Nanobody variants against a Burkholderia PAAR repeat-containing protein

Target sequence: MSSAFIREGDTTSHGGRVLACTSTNIVFGKPLALEGDMVSCPKCGGVYPIVGVRVRSMTFGGRAVATDGDKTACGATLIASQGMATVEPTSGAGGSVGAGKSVVSQTIARACP

Starting nanobody: EVQLVESGGGLVQPGRSLTLSCAASGFISIYDPMGWYRQAPGKQRELVALISRRWTDYADSVKGRFTISRDNAKNSIYLQMNSLRPEDTALYYCAKHTTTITGTTIHPYTYWGQGTQVTVSS

Co-folded model of the target and the binder:
């Protein structure tokens, strides 16, 4: 099953937005989002990193790509604005030992009411 | 180390305007979002506005009245507050949000200023 890339400016289930992506990888004119990228959340009243990434086979600078359905630290769900650029969840096993280890599986540290 | 210094607070009548400033010193990444938060007496600190390189976001209570902006040359952000109301009375904090990644562990951190008081009274 393939998962669509999250990009800078994509929204969340809480009405937030991916504010800044440091990646140089451009998907249809916007930088793709990586684990740790900062997301606004007006509902929760803060800025929260992307933490609940599901696909770890593709990384840039040691950070896994964010895909549709991944979570922020406040529990918001990322919503992809495009469905054509996707990644397979297949572990490529390309020696990304750190990519799948020590993942912050704490997806809701400060849940919105 | 990042230091944030707010200024521009004061006492104003309802319906008037103020501009808050926040000067940042130290290493400043353009990828780190900055913003304004406020805390009224007896209430929790709440988000007011955020700015990143390409995006802004606002609390619903201030949309259309407040505008955040950034001057990269001065390492400063501003909050233009128009049509002020008594419920806007609070201590306003500048914030800079950052993330450090060590291996696969994500370490979010927020730098805070000391705040500037805004009082809107009739």
């Amino acid at each position: 099953m393939s998962s669509a890339f999250i990009r800078e400016g994509d929204t969340t289930s809480h009405g937030g937005r991916v504010l800044a992506c440091t990646s140089t990888n451009i998907v249809f004119g916007k930088p793709l989002a990586l684990e740790g990228d900062m997301v606004s959340c007006p509902k929760c009243g803060g800025v929260y990193p992307i933490v609940g990434v599901r696909v770890r086979s593709m990384t840039f600078g040691g950070r896994a790509v964010a895909t549709d359905g991944d979570k922020t630290a406040c529990g918001a769900t990322l919503i992809a604005s495009q469905g054509m650029a996707t990644v397979e969840p297949t572990s490529g096993a390309g020696g990304s030992v750190g990519a799948g280890k020590s993942v912050v599986s704490q997806t809701i540290a400060r849940a919105c009411p | 180390e990042v230091q944030l210094v707010e200024s521009g607070g004061g006492l104003v009548q309802p319906g008037r305007s103020l501009t808050l400033s926040c000067a940042a010193s130290g290493f400043i990444s353009i990828y780190d979002p900055m913003g304004w938060y406020r805390q009224a007496p007896g209430k929790q600190r709440e988000l007011v506005a955020l700015i990143s390189r390409r995006w802004t976001d606002y609390a619903d209570s201030v949309k259309g009245r407040f505008t955040i902006s950034r001057d990269n040359a001065k390492n400063s952000i501003y909050l233009q507050m128009n049509s002020l109301r008594p419920e806007d009375t609070a201590l306003y904090y500048c914030a800079k949000h950052t993330t450090t990644i060590t291996g696969t562990t994500i370490h979010p951190y927020t730098y805070w200023g000391q705040g500037t008081q805004v009082t809107v009274s009739s």

The site is mostly strands. The binder's CDR1 and CDR2 surround target Leu19, its framework meets Gly45 and Gly46, and CDR3 reaches Val47, Pro49 and Arg63. Numbering is sequential along each chain. All structures and binding effects here come from prediction, not measurement. Each mutant is made from the best design so far, the parent.

The first mutant combines Arg54 to His, Thr104 to Trp and Ile106 to Val. Arg54 forms a salt bridge with target Glu8, Ile106 lies against Glu35, Gly36, Pro49 and Val51, and Thr104 has no stable partner. The change seems to hurt predicted binding badly. No reliable pose emerges, so blaming the salt bridge is only a guess.

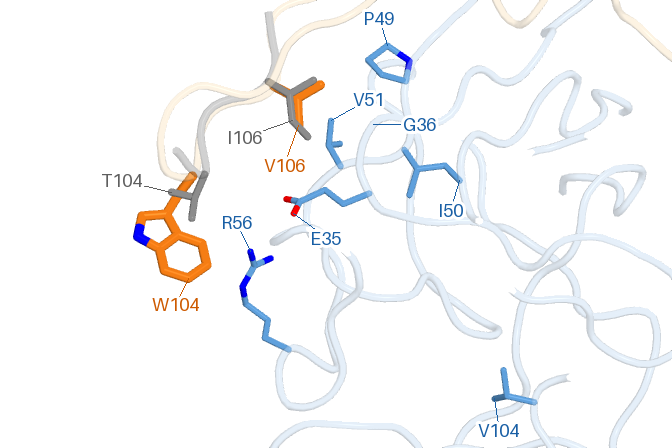
Ile106 to Val and Thr104 to Trp near target Gly36, Pro49 and Val51, with old side chains gray, new ones orange and target residues blue. Each close-up shows one of several predicted models, with close polar atoms joined by dashes; only those that persist from model to model count as bonds in the text.

Next come Tyr31 to Trp, Thr99 to Ile and Pro108 to Ala. Tyr31 rests on target Cys21 and Thr22, Thr99 grazes Gly36 and Met38, and Pro108 grazes Pro49. The computed outcome is a large loss of binding. Trp31 adds target Cys112 and Pro113, and Ile99 packs more closely, while binder Ile106 leaves Val51. These contacts do not explain so large a drop.

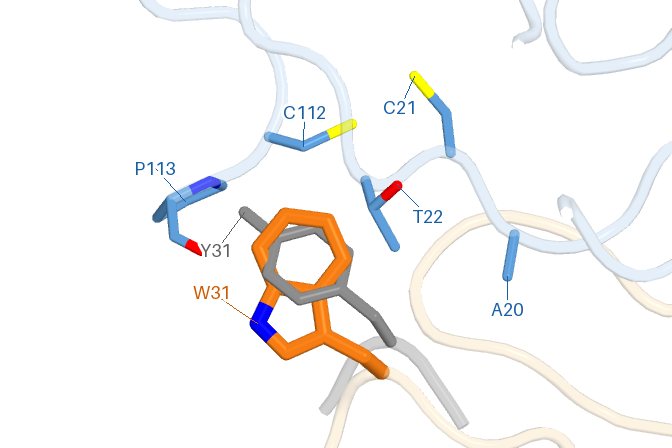
Tyr31 to Trp near target Cys21, Thr22, Cys112 and Pro113.

Pro33 to Tyr is combined with Asp57 to Glu and Thr105 to Met. Pro33 sits on target Leu19 and Met38, Asp57 hydrogen-bonds to Ser40, and Thr105 makes no lasting contact. On this prediction, binding would be much weaker. The binder cannot be placed with confidence; tyrosine may be too bulky at 33.

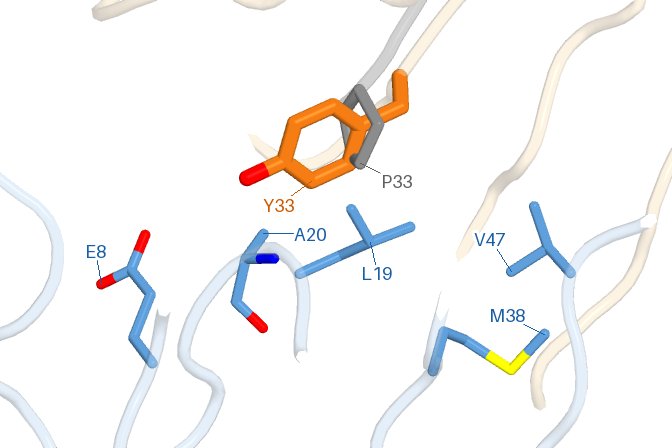
Pro33 to Tyr near target Leu19 and Met38.

Another mutant carries Tyr31 to Ser, Trp55 to Arg and Thr98 to Leu. Tyr31 touches target Cys21 and Thr22, and Thr98 brushes Met38. Trp55 hydrogen-bonds to Glu8 and covers Gly9, Arg17 and Leu19. Compared with the parent, this set is predicted to reduce affinity sharply. Ser31 trades its packing for a hydrogen bond to the target's Pro113 backbone, and Arg55 lands near target Arg17. Lost packing and charge repulsion may both contribute.

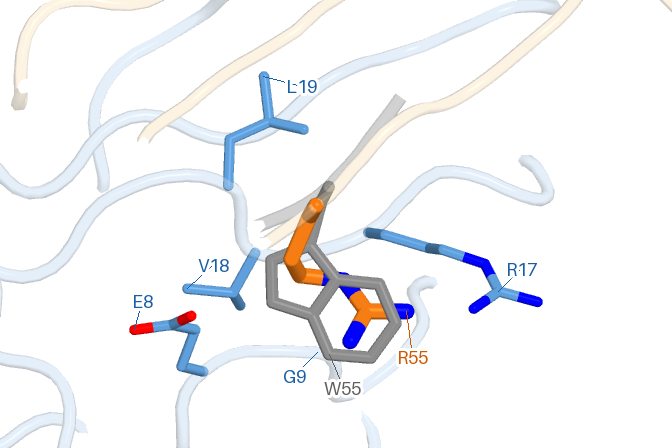
Trp55 to Arg near target Glu8, Gly9 and Arg17.

Trp55 to Val comes with His107 to Arg and Pro108 to Thr. Trp55 bonds to target Glu8, His107 has no regular partner, and Pro108 only skims Pro49. With these mutations, the binder is expected to bind better, and this mutant becomes the parent. Val55 loses the hydrogen bond but keeps the packing partners, Arg107 stays free, and Thr108 settles onto target Pro49. That contact may help, though no mutation is isolated.

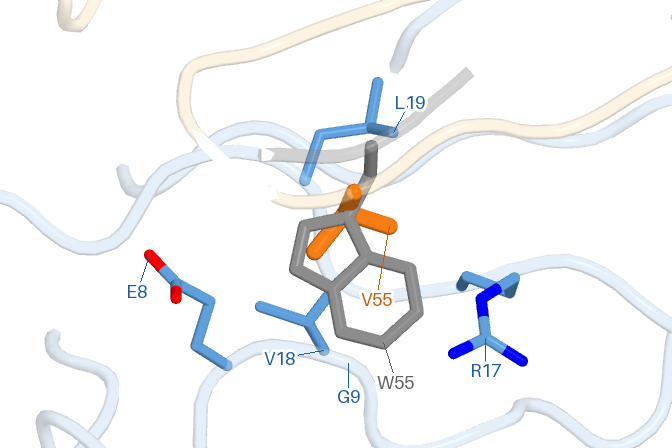
Trp55 to Val near target Glu8, Arg17 and Leu19.

The next set is Leu50 to Tyr, Ser52 to Gly and Arg107 to Phe. Leu50 contacts target Leu19, Ser40 and Val47, Ser52 hydrogen-bonds to the Leu19 backbone, and Arg107 is unengaged. Once these are introduced, the modelled interaction weakens greatly. Tyr50 adds a bond to the target's Gly46 backbone, but Gly52 has no hydroxyl to hold Leu19, a plausible cost.

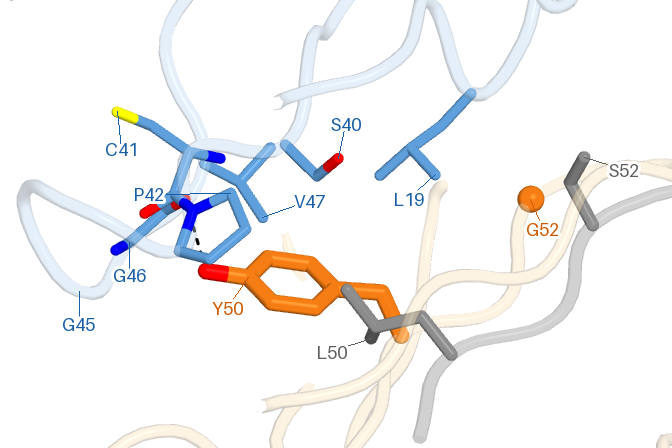
Leu50 to Tyr and Ser52 to Gly near target Leu19, Ser40 and Gly46.

Ser52 to Arg joins Ile106 to Thr and Thr108 to Tyr. Ser52 holds the target's Leu19 backbone, Ile106 meets Gly36 and Pro49, and Thr108 shares Pro49. The change seems to hurt severely in the prediction. The pose shifts: Arg52 only brushes target Asp37, Thr106 moves to Val51, and Tyr108 touches Pro49 and Ala73. The missing Leu19 bond is again a suspect.

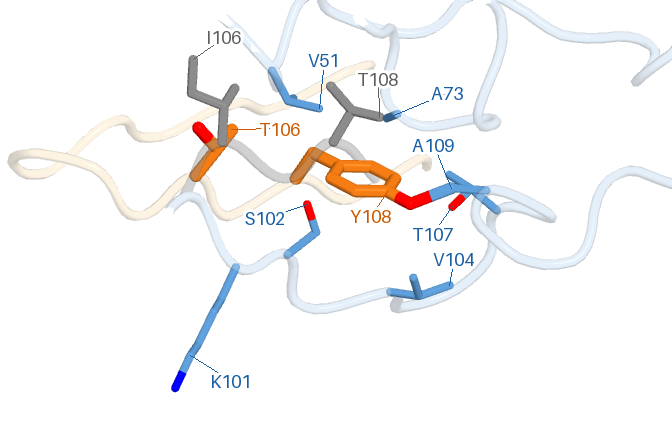
Ile106 to Thr and Thr108 to Tyr near target Val51 and Ala73, with the old binder laid onto the new pose.

His97, which lies against target Val47, is changed alone to Tyr. The outcome is a large predicted loss of binding. Tyr97 still touches Val47, but the binder shifts, taking its Leu50 off Leu19 and its Thr108 off Pro49. The larger ring probably does not fit the original pose.

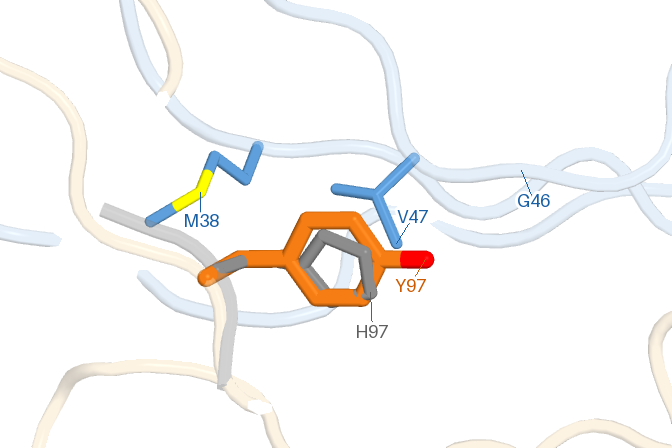
His97 to Tyr near target Met38, Gly46 and Val47.

Val55 to Gln, His97 to Phe and Ile106 to Val follow. Val55 touches target Glu8, Gly9, Arg17 and Leu19, His97 touches Val47, and Ile106 touches Gly36 and Pro49. On this prediction, binding would be weaker. Phe97 keeps Val47, but Gln55 retains only Gly9 and Leu19, and Val106 only Pro49. Thinner packing is a likely cause.

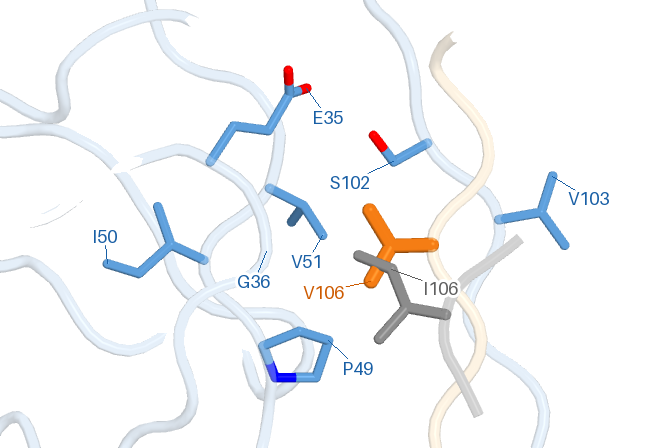
Ile106 to Val near target Gly36 and Pro49.

Thr99 to Asp is grouped with Thr105 to Val and Thr110 to Arg. Of these threonines, only Thr99 has a steady target partner, Met38. Relative to the parent, the mutations are predicted to reduce affinity. Asp99 merely skirts target Gly36, Asp37 and Met38, and binder Thr108 leaves Pro49. A carboxylate may be unwelcome beside Asp37.

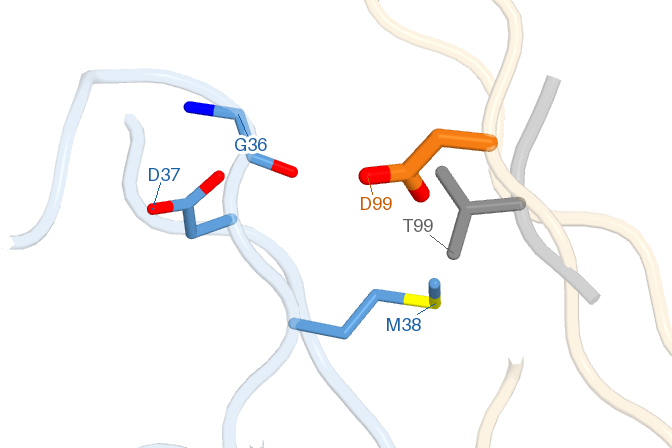
Thr99 to Asp near target Gly36, Asp37 and Met38.

Next are Thr56 to Ile, Thr99 to Ala and Thr108 to Pro. Thr56 grazes target Arg17, Thr99 rests on Met38, and Thr108 on Pro49. If these are made, the binder is expected to bind worse. The pose moves, Ala99 hardly reaches Met38, and Pro108 disengages, suggesting a looser CDR3.

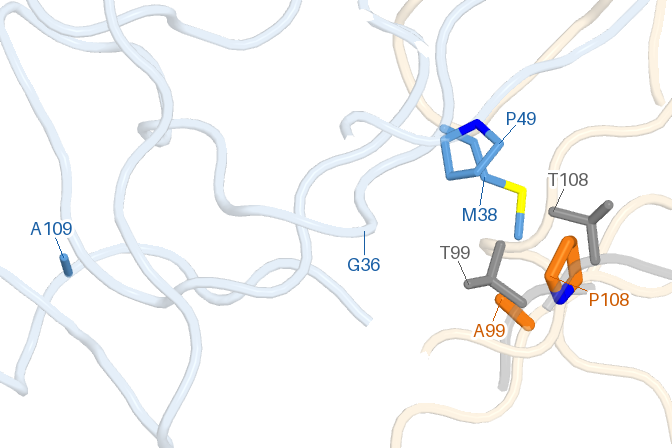
Thr108 to Pro and Thr99 to Ala near target Met38 and Pro49.

Pro33 to Val is made alone, where proline touches target Leu19, Ala20 and Met38. Once it is introduced, the computed interaction strengthens, and this mutant becomes the parent. Val33 keeps Leu19 and Met38, while binder Thr108 eases off Pro49. No added contact explains the gain; valine may better suit this hydrophobic patch or the local backbone.

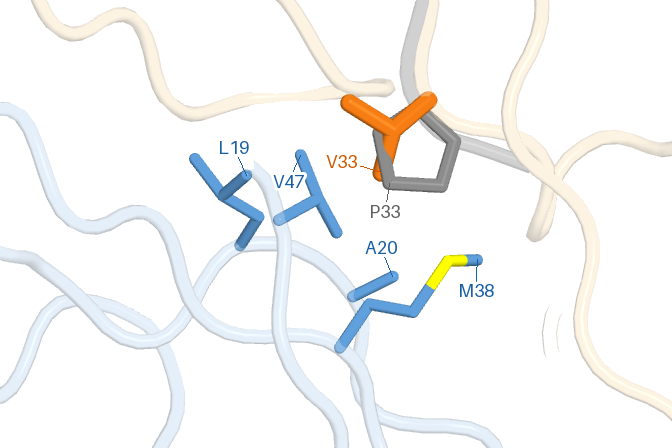
Pro33 to Val near target Leu19, Ala20 and Met38.

Ile106 to Leu alters a residue lying on target Glu35, Gly36 and Pro49. The change seems to do little to predicted binding, and the parent stays. Leu106 keeps Gly36 and exchanges the others for target Arg63, apparently an even trade.

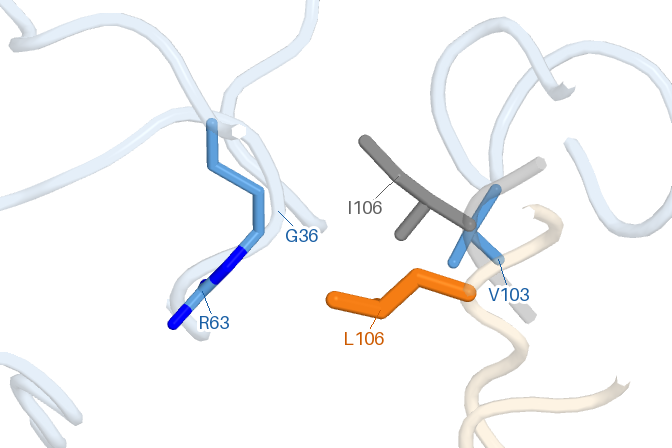
Ile106 to Leu near target Gly36 and Arg63, with the old binder laid onto the new pose.

Ser52 to Phe alone replaces the serine bonded to the target's Leu19 backbone. The outcome is a steep loss of predicted binding. Phe52 lies on Leu19 and Ala20 without that bond, and binder Tyr31, Arg54 and Val55 each lose some packing. Together with the Gly and Arg mutants, this suggests that both the hydroxyl and small size matter.

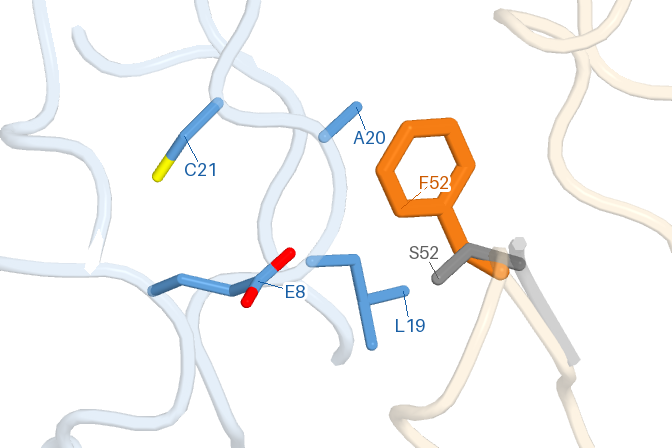
Ser52 to Phe near target Leu19 and Ala20, with the old binder laid onto the new pose.

Asp32 to Gln accompanies Leu50 to Gln and Ile101 to Leu. Asp32 brushes target Met38, Leu50 spans Leu19, Ser40 and Val47, and Ile101 meets Arg63. On this prediction, binding would be far weaker. Leu101 keeps Arg63, but Gln32 drifts free and Gln50 loses Val47. A polar amide may be ill suited between Leu19 and Val47.

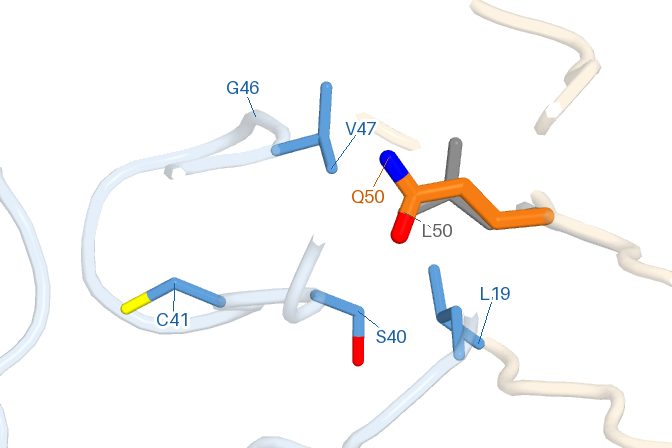
Leu50 to Gln near target Leu19, Ser40 and Val47.

Val55 to Trp is combined with Tyr58 to Phe and Thr108 to Val. Val55 contacts target Glu8, Arg17 and Leu19, Tyr58 skims Pro42, and Thr108 skims Pro49. Compared with the parent, the set is predicted to enhance affinity, and it is kept. Trp55 regains the Glu8 hydrogen bond, Val108 nestles against target Met38, Tyr48 and Pro49, and Phe58 stays peripheral. Binder Thr99 also bonds to the Gly36 backbone. The hydrogen bonds and nonpolar packing may share the credit.

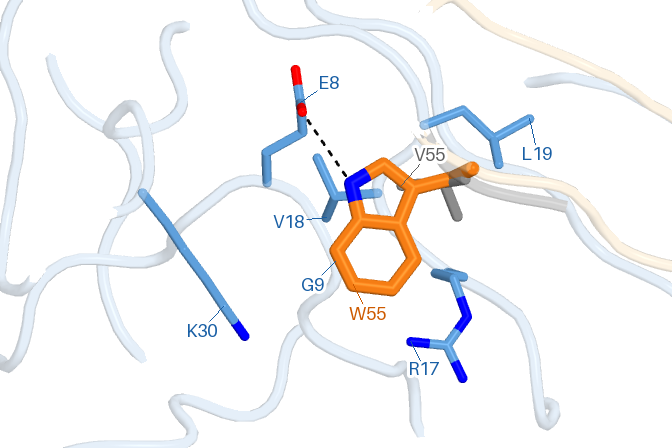
Val55 to Trp near target Glu8, Gly9 and Arg17.

This mutant is the best overall, with a confidently modelled interface and far better predicted binding than the start. Its net mutations are Pro33 to Val, Tyr58 to Phe, His107 to Arg and Pro108 to Val.

Final nanobody: EVQLVESGGGLVQPGRSLTLSCAASGFISIYDVMGWYRQAPGKQRELVALISRRWTDFADSVKGRFTISRDNAKNSIYLQMNSLRPEDTALYYCAKHTTTITGTTIRVYTYWGQGTQVTVSS

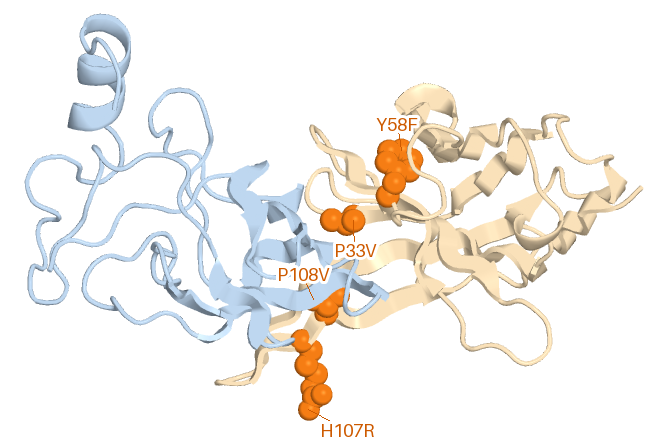
The final complex, target pale blue and binder pale orange, with side chains that differ from the start as orange spheres.

The predictions favor a binder that surrounds target Leu19 with aliphatic Val33 and Leu50 and bonds to its backbone through Ser52. They favor histidine at 97 against target Val47, threonine at 99 near Gly36, isoleucine or leucine at 106, and probably valine at 108 on Met38, Tyr48 and Pro49. Trp and Val at 55 both occur in improved mutants, with Trp adding a bond to target Glu8. Binder Tyr31, Arg54 and Asp57 supply aromatic packing, a salt bridge and a hydrogen bond, though none is tested alone. The predictions argue most directly against bulky rings at 52 and 97 and, less certainly, against tyrosine at 33, a polar amide at 50, positive charge at 55 and negative charge at 99.